Q: The target is a GFA family protein from a Chloroflexota bacterium.

Target sequence: MQLAGSCFCGAVRFTVGTRTPYPYRRCYCARCRKTAGGTGAAANLLAQASTLAVEGAEALTEYAAPDATRTRFCSRCGSAVYLTIDSVTDFVYPFASAVDTPLPEPPERVHVFTGDAPAWANPPSSPTDLTVERNTNESIEGWHRRKGLLDGGRG

Starting binder: GMEELRRKAKRLALIMNTLMSYGVFDSPEQVEAKGAQLLAQTGLSPDDQRVIHRMAVEEFRKMQ

This is the structural model for those sequences.
Amino acid sequence: MQLAGSCFCGAVRFTVGTRTPYPYRRCYCARCRKTAGGTGAAANLLAQASTLAVEGAEALTEYAAPDATRTRFCSRCGSAVYLTIDSVTDFVYPFASAVDTPLPEPPERVHVFTGDAPAWANPPSSPTDLTVERNTNESIEGWHRRKGLLDGGRG
Amino acid sequence: GMEELRRKAKRLALIMNTLMSYGVFDSPEQVEAKGAQLLAQTGLSPDDQRVIHRMAVEEFRKMQ
């Protein structure tokens, strides 16, 4: 599935391919919350690094965190657009908030690191919202495979 | 010394937690093995690598 994304001001635009288009994973850890989590959590997609094309890269800058993530954001408007991980060169991780292409609705949402969630974030408790205090021990690709949603499932 | 090894282990545990969240690994054990591979690229002695990895795995498992 081809994704198109942008920063708020439009100076940075990107396209990237993904096999795992469902934005199911919501992370409440302090880094995710502070870098791209307007309502207490951020969601990232897993996308193929070899398919990434960026326009306006001169406005793209980064923050390198101690956990080996690099948050790429627009230097003009501050919008976080994607992250990379120093030891994971095959993938890039668009923020769902930066993706303009309509994303498929996940059949469940998994809220992770809710032990770090501030009181106001209130992760949802519906039958299709799962909460975990820490990590799930399941990859983004693993979740899509287990649900039969790899390559968009029924597209 | 030991303080430097602990600092390296805490950083590796953070990296391993990132790999669990965003890598293509399906178990903590696969992430732990990747952590050992990253240490092998550092030029540290085999003994220091084993100490750092053991400490990092302990910290990483507490994050799961």
């Amino acid at each position: 599935m081809q994704l198109a994304g942008s920063c708020f001001c439009g100076a940075v635009r990107f396209t990237v391919g993904t096999r795992t288009p469902y934005p199911y994973r919501r992370c409440y850890c302090a880094r995710c919350r502070k870098t791209a989590g307007g309502t207490g959590a951020a969601a990232n997609l897993l996308a193929q690094a070899s398919t990434l094309a960026v326009e306006g890269a001169e406005a793209l800058t980064e923050y390198a965190a101690p956990d080996a993530t690099r948050t790429r954001f627009c230097s003009r408007c501050g919008s976080a657009v994607y992250l990379t991980i120093d030891s994971v060169t095959d993938f890039v991780y668009p923020f769902a908030s930066a993706v303009d292409t309509p994303l498929p609705e996940p059949p469940e949402r998994v809220h992770v690191f809710t032990g770090d969630a501030p009181a106001w974030a209130n992760p949802p408790s519906s039958p299709t919202d799962l909460t975990v205090e820490r990590n799930t021990n399941e990859s983004i690709e693993g979740w899509h495979r287990r649900k039969g949603l790899l390559d968009g499932g029924r597209g | 010394g030991m303080e430097e090894l602990r600092r390296k282990a805490k950083r590796l545990a953070l990296i391993m937690n990132t790999l669990m969240s965003y890598g293509v690994f399906d178990s903590p054990e696969q992430v732990e093995a990747k952590g050992a591979q990253l240490l092998a690229q550092t030029g540290l002695s085999p003994d220091d690598q084993r100490v750092i990895h053991r400490m990092a795995v302990e910290e990483f498992r507490k994050m799961q």

A: Every structure and effect described here comes from computational prediction, not measurement.

Q: The binder's loop residue Val24 rests against target Phe91. Say whether Val24 to Leu raises binding.

A: It does, in the prediction, and this mutant becomes the incumbent, the design that further changes build on. Leu24 keeps target Phe91 and adds Val88 and Tyr93, probably because its longer side chain reaches further across this hydrophobic patch.

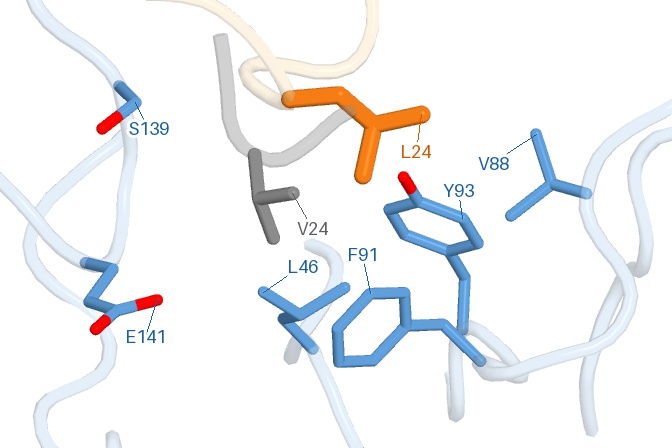
Val24 to Leu near target Val88, Phe91 and Tyr93, with the old side chain gray, the new one orange and target residues blue. Throughout, dashed lines are the polar contacts of just the one model drawn; the text follows the consensus of the predictions, so the two can differ.

Q: Binder Tyr22, in helix 1, hydrogen-bonds to target Arg31, contacts Thr69, Leu83, Ile85 and Tyr93, and bonds to Tyr93 through its backbone. Does Tyr22 to Met push affinity up or down?

A: Up, as modelled, and the change is kept. Met22 loses the hydrogen bond to target Arg31 but nestles against Arg31, Asn44, Ile85 and Tyr93, retaining the backbone bond. A flexible nonpolar chain may fit here better than a rigid ring.

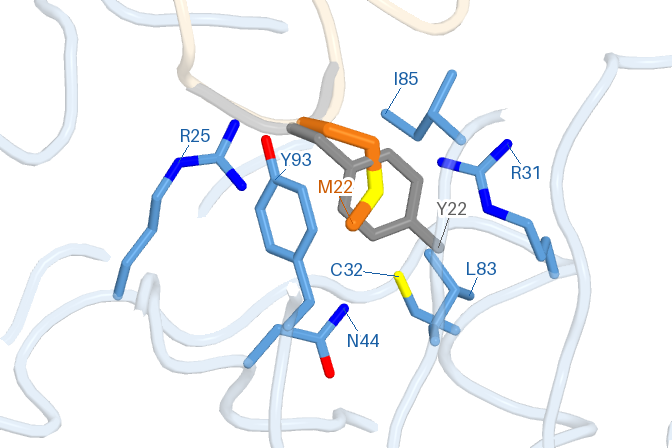
Tyr22 to Met among target Arg31, Asn44, Ile85 and Tyr93.

Q: Binder Leu14 grazes target Pro66 and Asp67, Leu24 now meets target Leu46, Val88 and Phe91, and Leu38 in helix 2 meets target Ser87. Is binding worse or better with Leu14 to Val, Leu24 to Ile and Leu38 to Val?

A: Worse, by prediction. Val14 contacts target Asp67, Ile24 trades its partners for target Tyr93, and Val38 hardly reaches target Ser87. These beta-branched residues may lack leucine's reach, though their effects can't be separated.

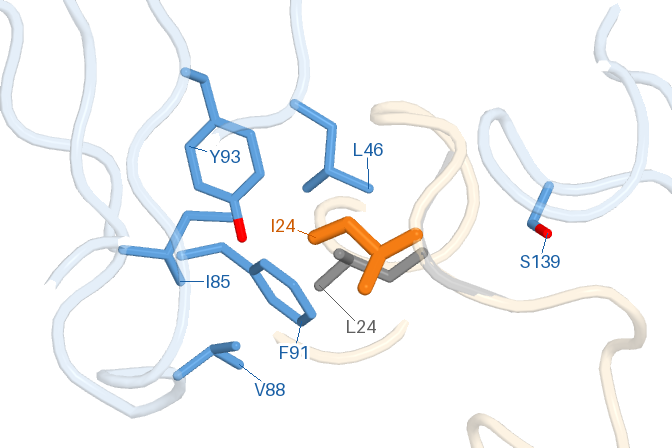
Leu24 to Ile near target Leu46, Val88, Phe91 and Tyr93.

Q: Binder Thr18, in helix 1, hydrogen-bonds to the target's Asp67 backbone and touches Ile85. Say whether Thr18 to Ala raises binding.

A: It doesn't; predicted binding is flat, and the incumbent stays. Ala18 simply leans on target Asp67, suggesting that the hydroxyl's bond is dispensable.

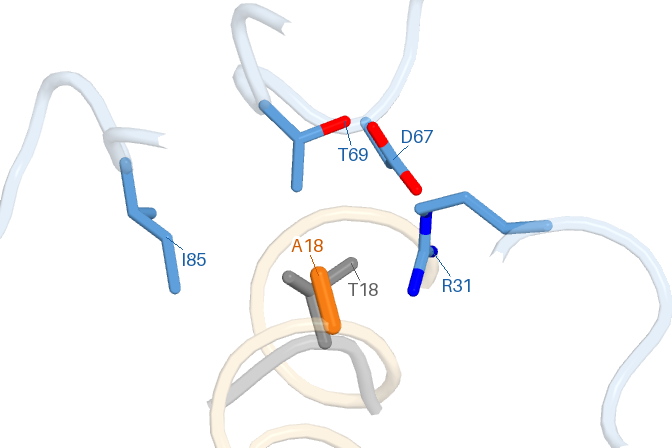
Thr18 to Ala beside target Asp67 and Ile85.

Q: Binder Leu14 skims target Pro66 and Asp67, Met22 sits by target Ile85 and Tyr93, and loop residue Gly23 bonds backbone to backbone with target Ile140. Which way do Leu14 to Trp, Met22 to Trp and Gly23 to Glu push affinity?

A: Down, as computed. Trp14 meets target Pro66, Trp22 adds target Cys32 and Leu83, and Glu23 forms a salt bridge with target Arg25 and bonds to Thr136. But binder Leu19, Met20 and Ser21 each lose an interaction, so the added bulk may displace the helix.

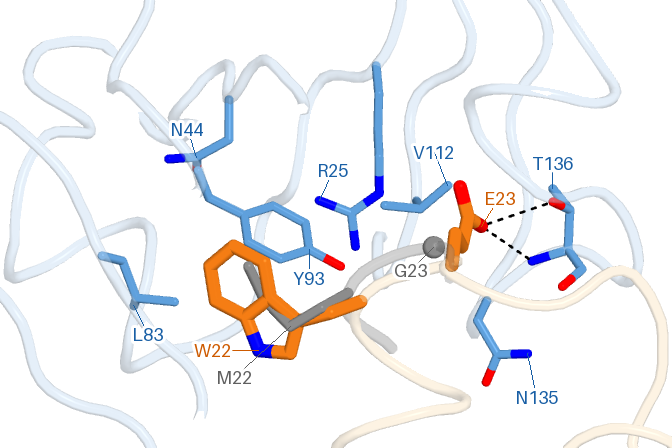
Met22 to Trp and Gly23 to Glu near target Arg25, Tyr93 and Thr136.

Q: Binder Thr18 bonds to target Asp67, Ser21 bonds to target Arg25 and Arg31 and touches Phe113, and Lys34 in helix 2 brushes target Ser87. Is binding worse or better with Thr18 to Glu, Ser21 to Arg and Lys34 to Arg?

A: Worse, the prediction says. Glu18 pairs with target Arg31 but lies near the negative Asp67. Arg21 gains target Cys29 and loses the Arg31 bond, while Arg34 bonds to the target's Ser87 backbone. Charge repulsion or crowding may outweigh the gains.

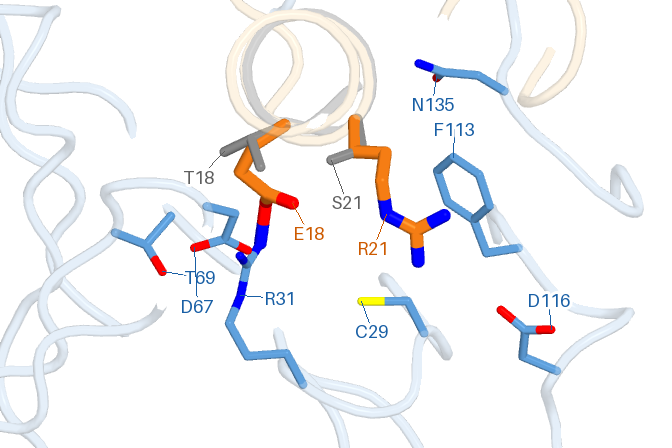
Ser21 to Arg and Thr18 to Glu near target Cys29, Arg31 and Asp67.

Q: Binder Ala33, in helix 2, has no lasting target contact. Say whether Ala33 to Glu raises binding.

A: It doesn't; modelled binding is about level, so alanine stays. Glu33 finds no steady partner either, which probably explains it.

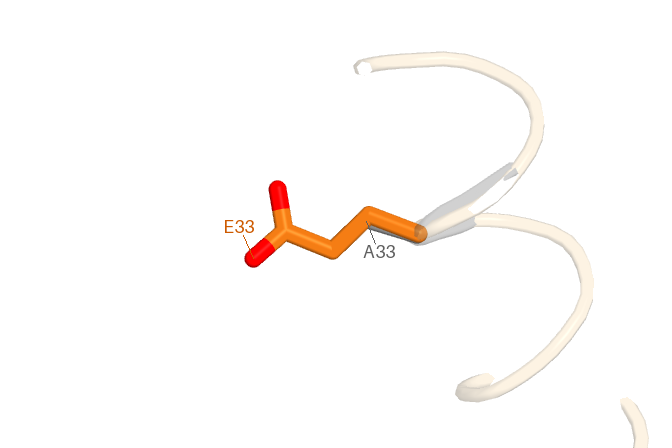
Ala33 to Glu, with no target residue close enough to draw.

Q: Binder Phe25, in the loop, only grazes target Glu138 and Ser139. In your opinion, does Phe25 to Lys move affinity up or down?

A: Down, by prediction. Lys25 still grazes target Ser139. Salt bridges appear elsewhere, but binder Leu24 loses target Val88, among other shifts. The ring may support the loop's shape, though its target contacts don't explain the drop.

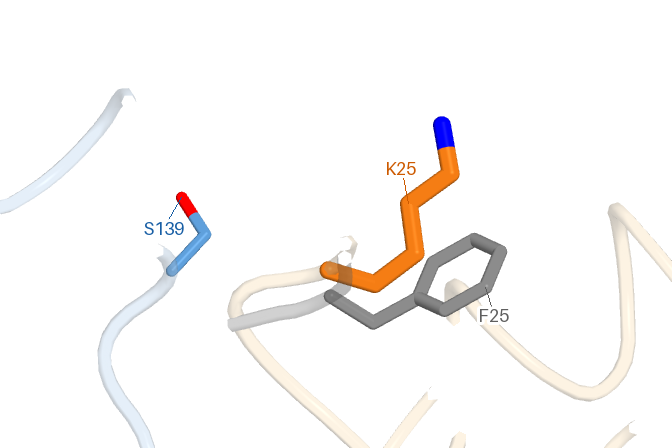
Phe25 to Lys beside target Ser139.

Q: Binder Leu24 lies against target Leu46, Val88 and Phe91. Is binding worse or better with the reversal, Leu24 to Val?

A: Neither; it is predicted to be about unchanged, and leucine stays. Val24 contacts target Phe91 and Tyr93. Leucine's earlier advantage may depend on its neighbours, which now include binder Met22.

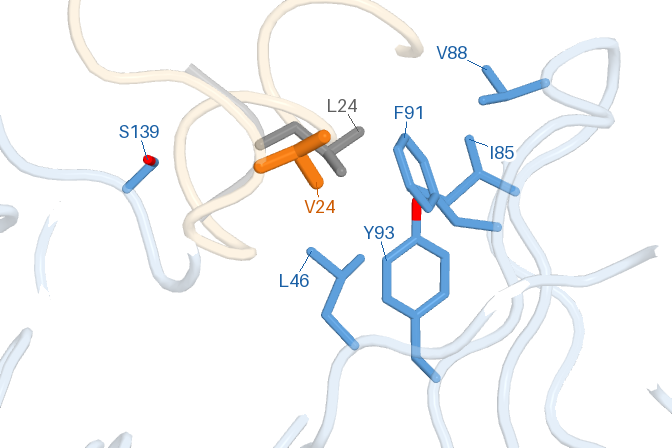
Leu24 to Val near target Leu46, Val88, Phe91 and Tyr93.

Q: Binder Met22 fits among target Arg31, Asn44, Ile85 and Tyr93. Say whether Met22 to Ala raises binding.

A: It doesn't; it lowers predicted binding. Ala22 retains only target Tyr93, backbone bond included. A methyl group probably leaves too much of this hollow empty.

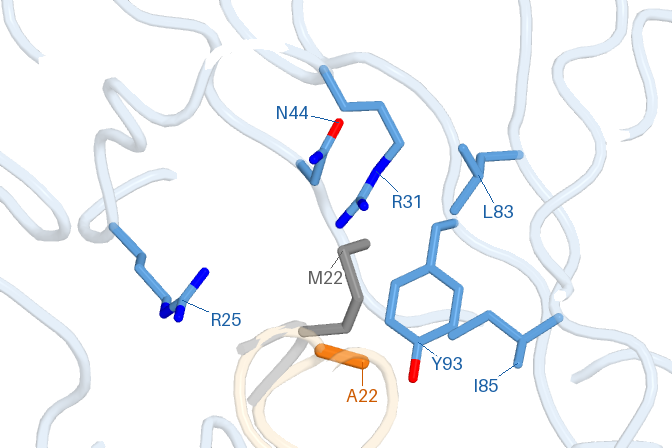
Met22 to Ala among target Arg31, Asn44, Ile85 and Tyr93.

Q: Binder Arg11, in helix 1, bonds to the backbone of target Pro66, which binder Leu14 skims, and Gly23 bonds to target Ile140. Do Arg11 to Leu, Leu14 to Phe and Gly23 to Leu send affinity up or down?

A: Far down, as modelled. Leu11 loses the hydrogen bond, and Phe14 lies on target Pro66 and Asp67. Leu23 keeps its backbone bond while pressing against target Arg25, Ser139 and Ile140. A side chain there may strain the loop, but the other changes could share the blame.

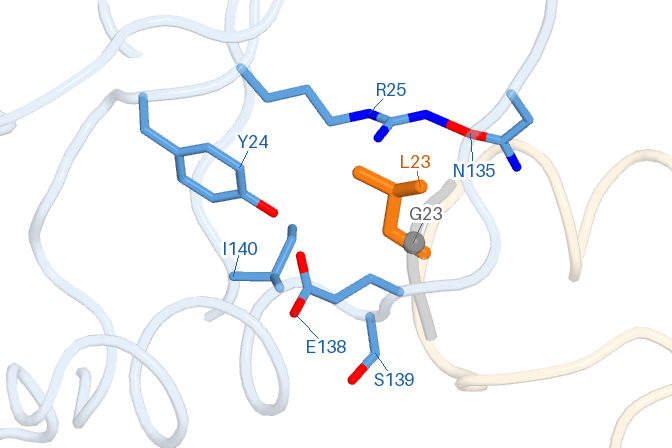
Gly23 to Leu near target Arg25, Ser139 and Ile140.

Q: Binder Met63, in helix 3, bonds through its backbone to target Arg134. Is binding worse or better with Met63 to Asp?

A: Neither, by prediction, so the incumbent stands. Asp63 keeps that bond without forming a salt bridge, so the side chain seems to matter little.

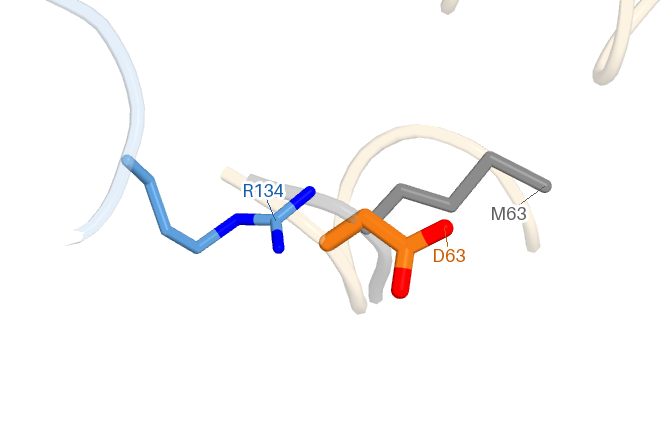
Met63 to Asp beside target Arg134.

Q: Binder Thr18 bonds to target Asp67 and, like binder Leu19, touches target Ile85, while His53 in helix 3 has no stable target contact. Say whether Thr18 to Ala, Leu19 to Met and His53 to Tyr raise binding.

A: They do, as computed, and this mutant becomes the incumbent. Ala18 sits on target Ile85, Met19 reaches target Val88, and Tyr53 has no steady partner. Binder Arg11 gains a salt bridge to target Asp86, while binder Met22 loses its backbone bond. Since Ala18 alone is neutral, the gain probably involves the other changes or the combination.

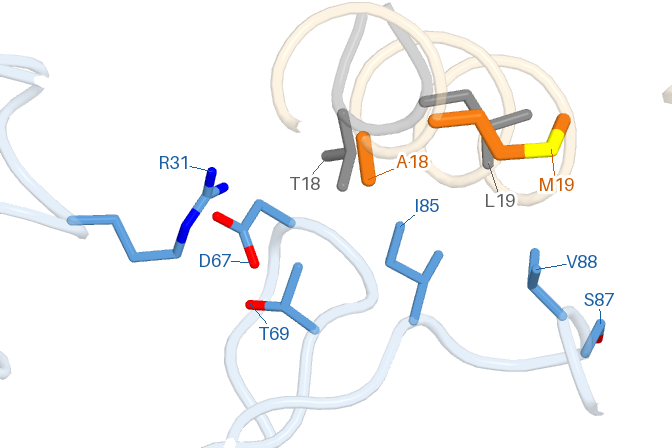
Thr18 to Ala and Leu19 to Met near target Ile85 and Val88.

Q: Binder Arg11 pairs with target Asp86 but lies near the positive Arg70, Ser21 meets target Arg25 and Phe113, and Leu38 now just brushes target Ser87 and Val88. Which way do Arg11 to Glu, Ser21 to His and Leu38 to Met push affinity?

A: Neither way, the prediction suggests, and none is kept. Glu11 loses steady contact, His21 adds target Cys29, and Met38 settles on target Ser87. New packing and relief from repulsion may offset the lost salt bridge.

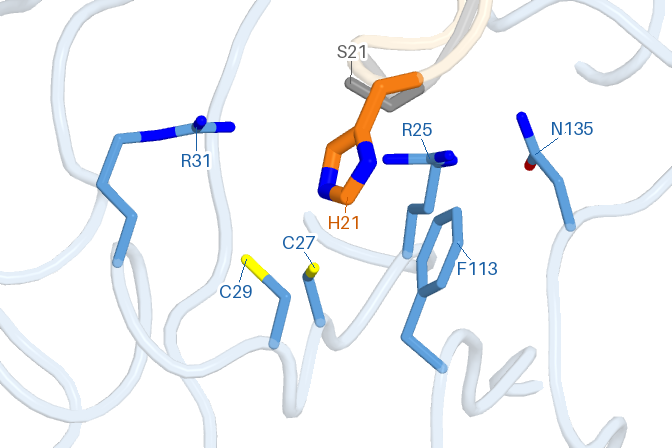
Ser21 to His near target Arg25, Cys29 and Phe113.

Q: Binder Asp26, in the loop, hydrogen-bonds to the backbone and side chain of target Ser139. Is binding worse or better with Asp26 to Glu?

A: Worse, as modelled. Glu26 keeps those bonds and adds target Glu138, but the binder's Arg11 salt bridge and Ala18's contact with target Ile85 disappear. The extra length may shift how the binder sits.

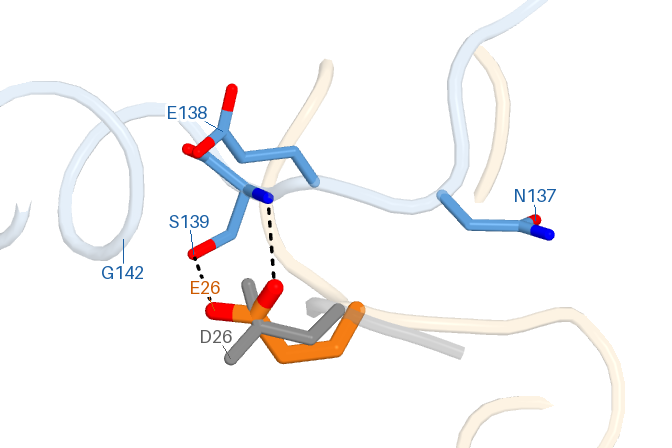
Asp26 to Glu beside target Glu138 and Ser139.

Q: Binder Leu14, in helix 1, now rests on target Asp67. Say whether Leu14 to Ile raises binding.

A: It doesn't; expected binding falls. Ile14 adds target Pro66, but binder Ala18 moves from target Ile85 to Asp67, and the salt bridge to target Asp86 goes. Branching near the backbone may suit this helix poorly, consistent with the earlier mutant containing Val14.

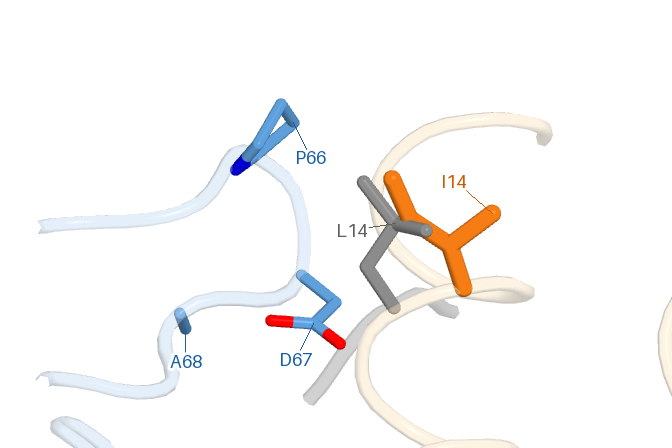
Leu14 to Ile near target Pro66, Asp67 and Ala68.

Q: Binder Met19, in helix 1, contacts target Val88. In your view, does Met19 to Phe take affinity up or down?

A: Down, by prediction. Phe19 touches both target Ile85 and Val88, but binder Ala18 loses target Ile85 and binder Leu24 loses target Leu46. The rigid ring may gain its contact at its neighbours' expense.

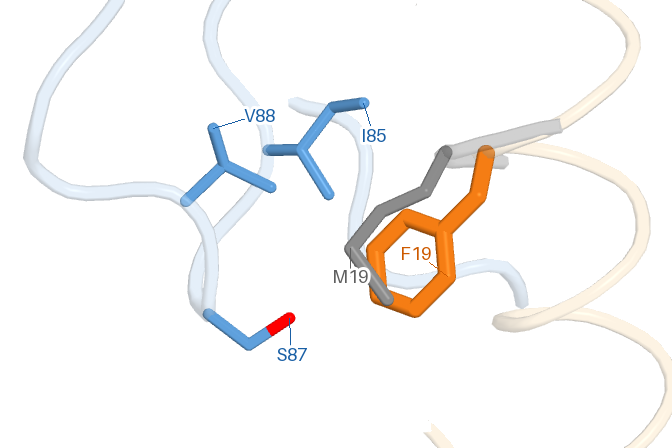
Met19 to Phe near target Ile85, Ser87 and Val88.

Q: In this incumbent, binder Leu24 touches target Leu46 and Phe91. Is binding worse or better with Leu24 to Val here?

A: Worse, as computed. Val24 keeps target Phe91 but exchanges Leu46 for Tyr93. The same change is neutral in the earlier incumbent, where it also loses that contact, so the value of leucine's reach seems to depend on context.

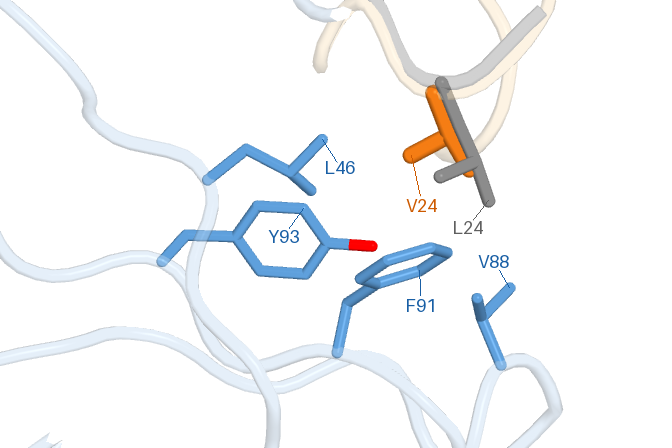
Leu24 to Val near target Leu46, Phe91 and Tyr93.

Q: Binder Ile15, in helix 1, lightly touches target Ala68 and the stretch from Ile85 to Val88. Say whether Ile15 to Tyr raises binding.

A: It doesn't; it lowers modelled binding. Tyr15 lies against target Asp67 and Ala68, while the binder loses its Arg11 salt bridge and Leu24's contact with target Leu46. The larger ring may nudge the helix out of place.

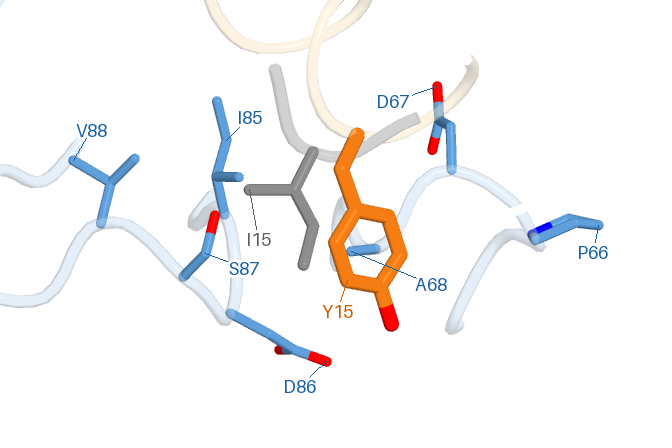
Ile15 to Tyr near target Asp67, Ala68 and Asp86.

Q: Which design comes out best overall?

A: The incumbent carrying Thr18 to Ala, Leu19 to Met, Tyr22 to Met, Val24 to Leu and His53 to Tyr. Its predicted binding is far better than the starting binder's, and its interface is modelled with confidence.

Final binder: GMEELRRKAKRLALIMNAMMSMGLFDSPEQVEAKGAQLLAQTGLSPDDQRVIYRMAVEEFRKMQ

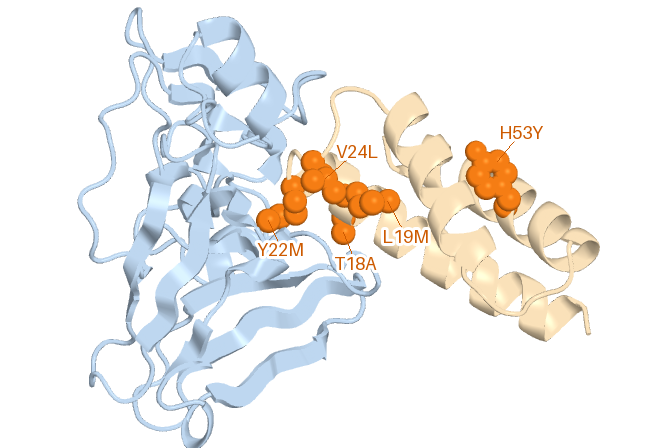
The whole final complex, with the target pale blue, the binder pale orange and side chains that differ from the start as orange spheres.

Q: What does this target want from a binder?

A: The predictions favor nonpolar side chains of moderate size where the binder's helix 1 runs into the loop. The clearest case is Met22, against target Asn44, Ile85 and Tyr93, which outdoes both tyrosine and alanine. Leu24, on target Leu46 and Phe91, matches or beats valine. Ala18 and Met19 cover target Ile85 and Val88, though their benefit appears only together with Tyr53.

Around that core, the favored binder makes backbone hydrogen bonds from Met20, Ser21 and Gly23 to target Asn135, Arg25 and Ile140, respectively. It keeps the short Asp26 on target Ser139, along with Leu14 and Phe25. Binder positions 33 and 63 accept an acidic residue without gain.

The predictions argue against aromatic rings at binder positions 15, 19 and 22, beta-branching at 14, lysine at 25 and a longer acid at 26. Glutamate at 18 and large replacements for Gly23 also look unfavorable, although that evidence comes only from mutants with several changes.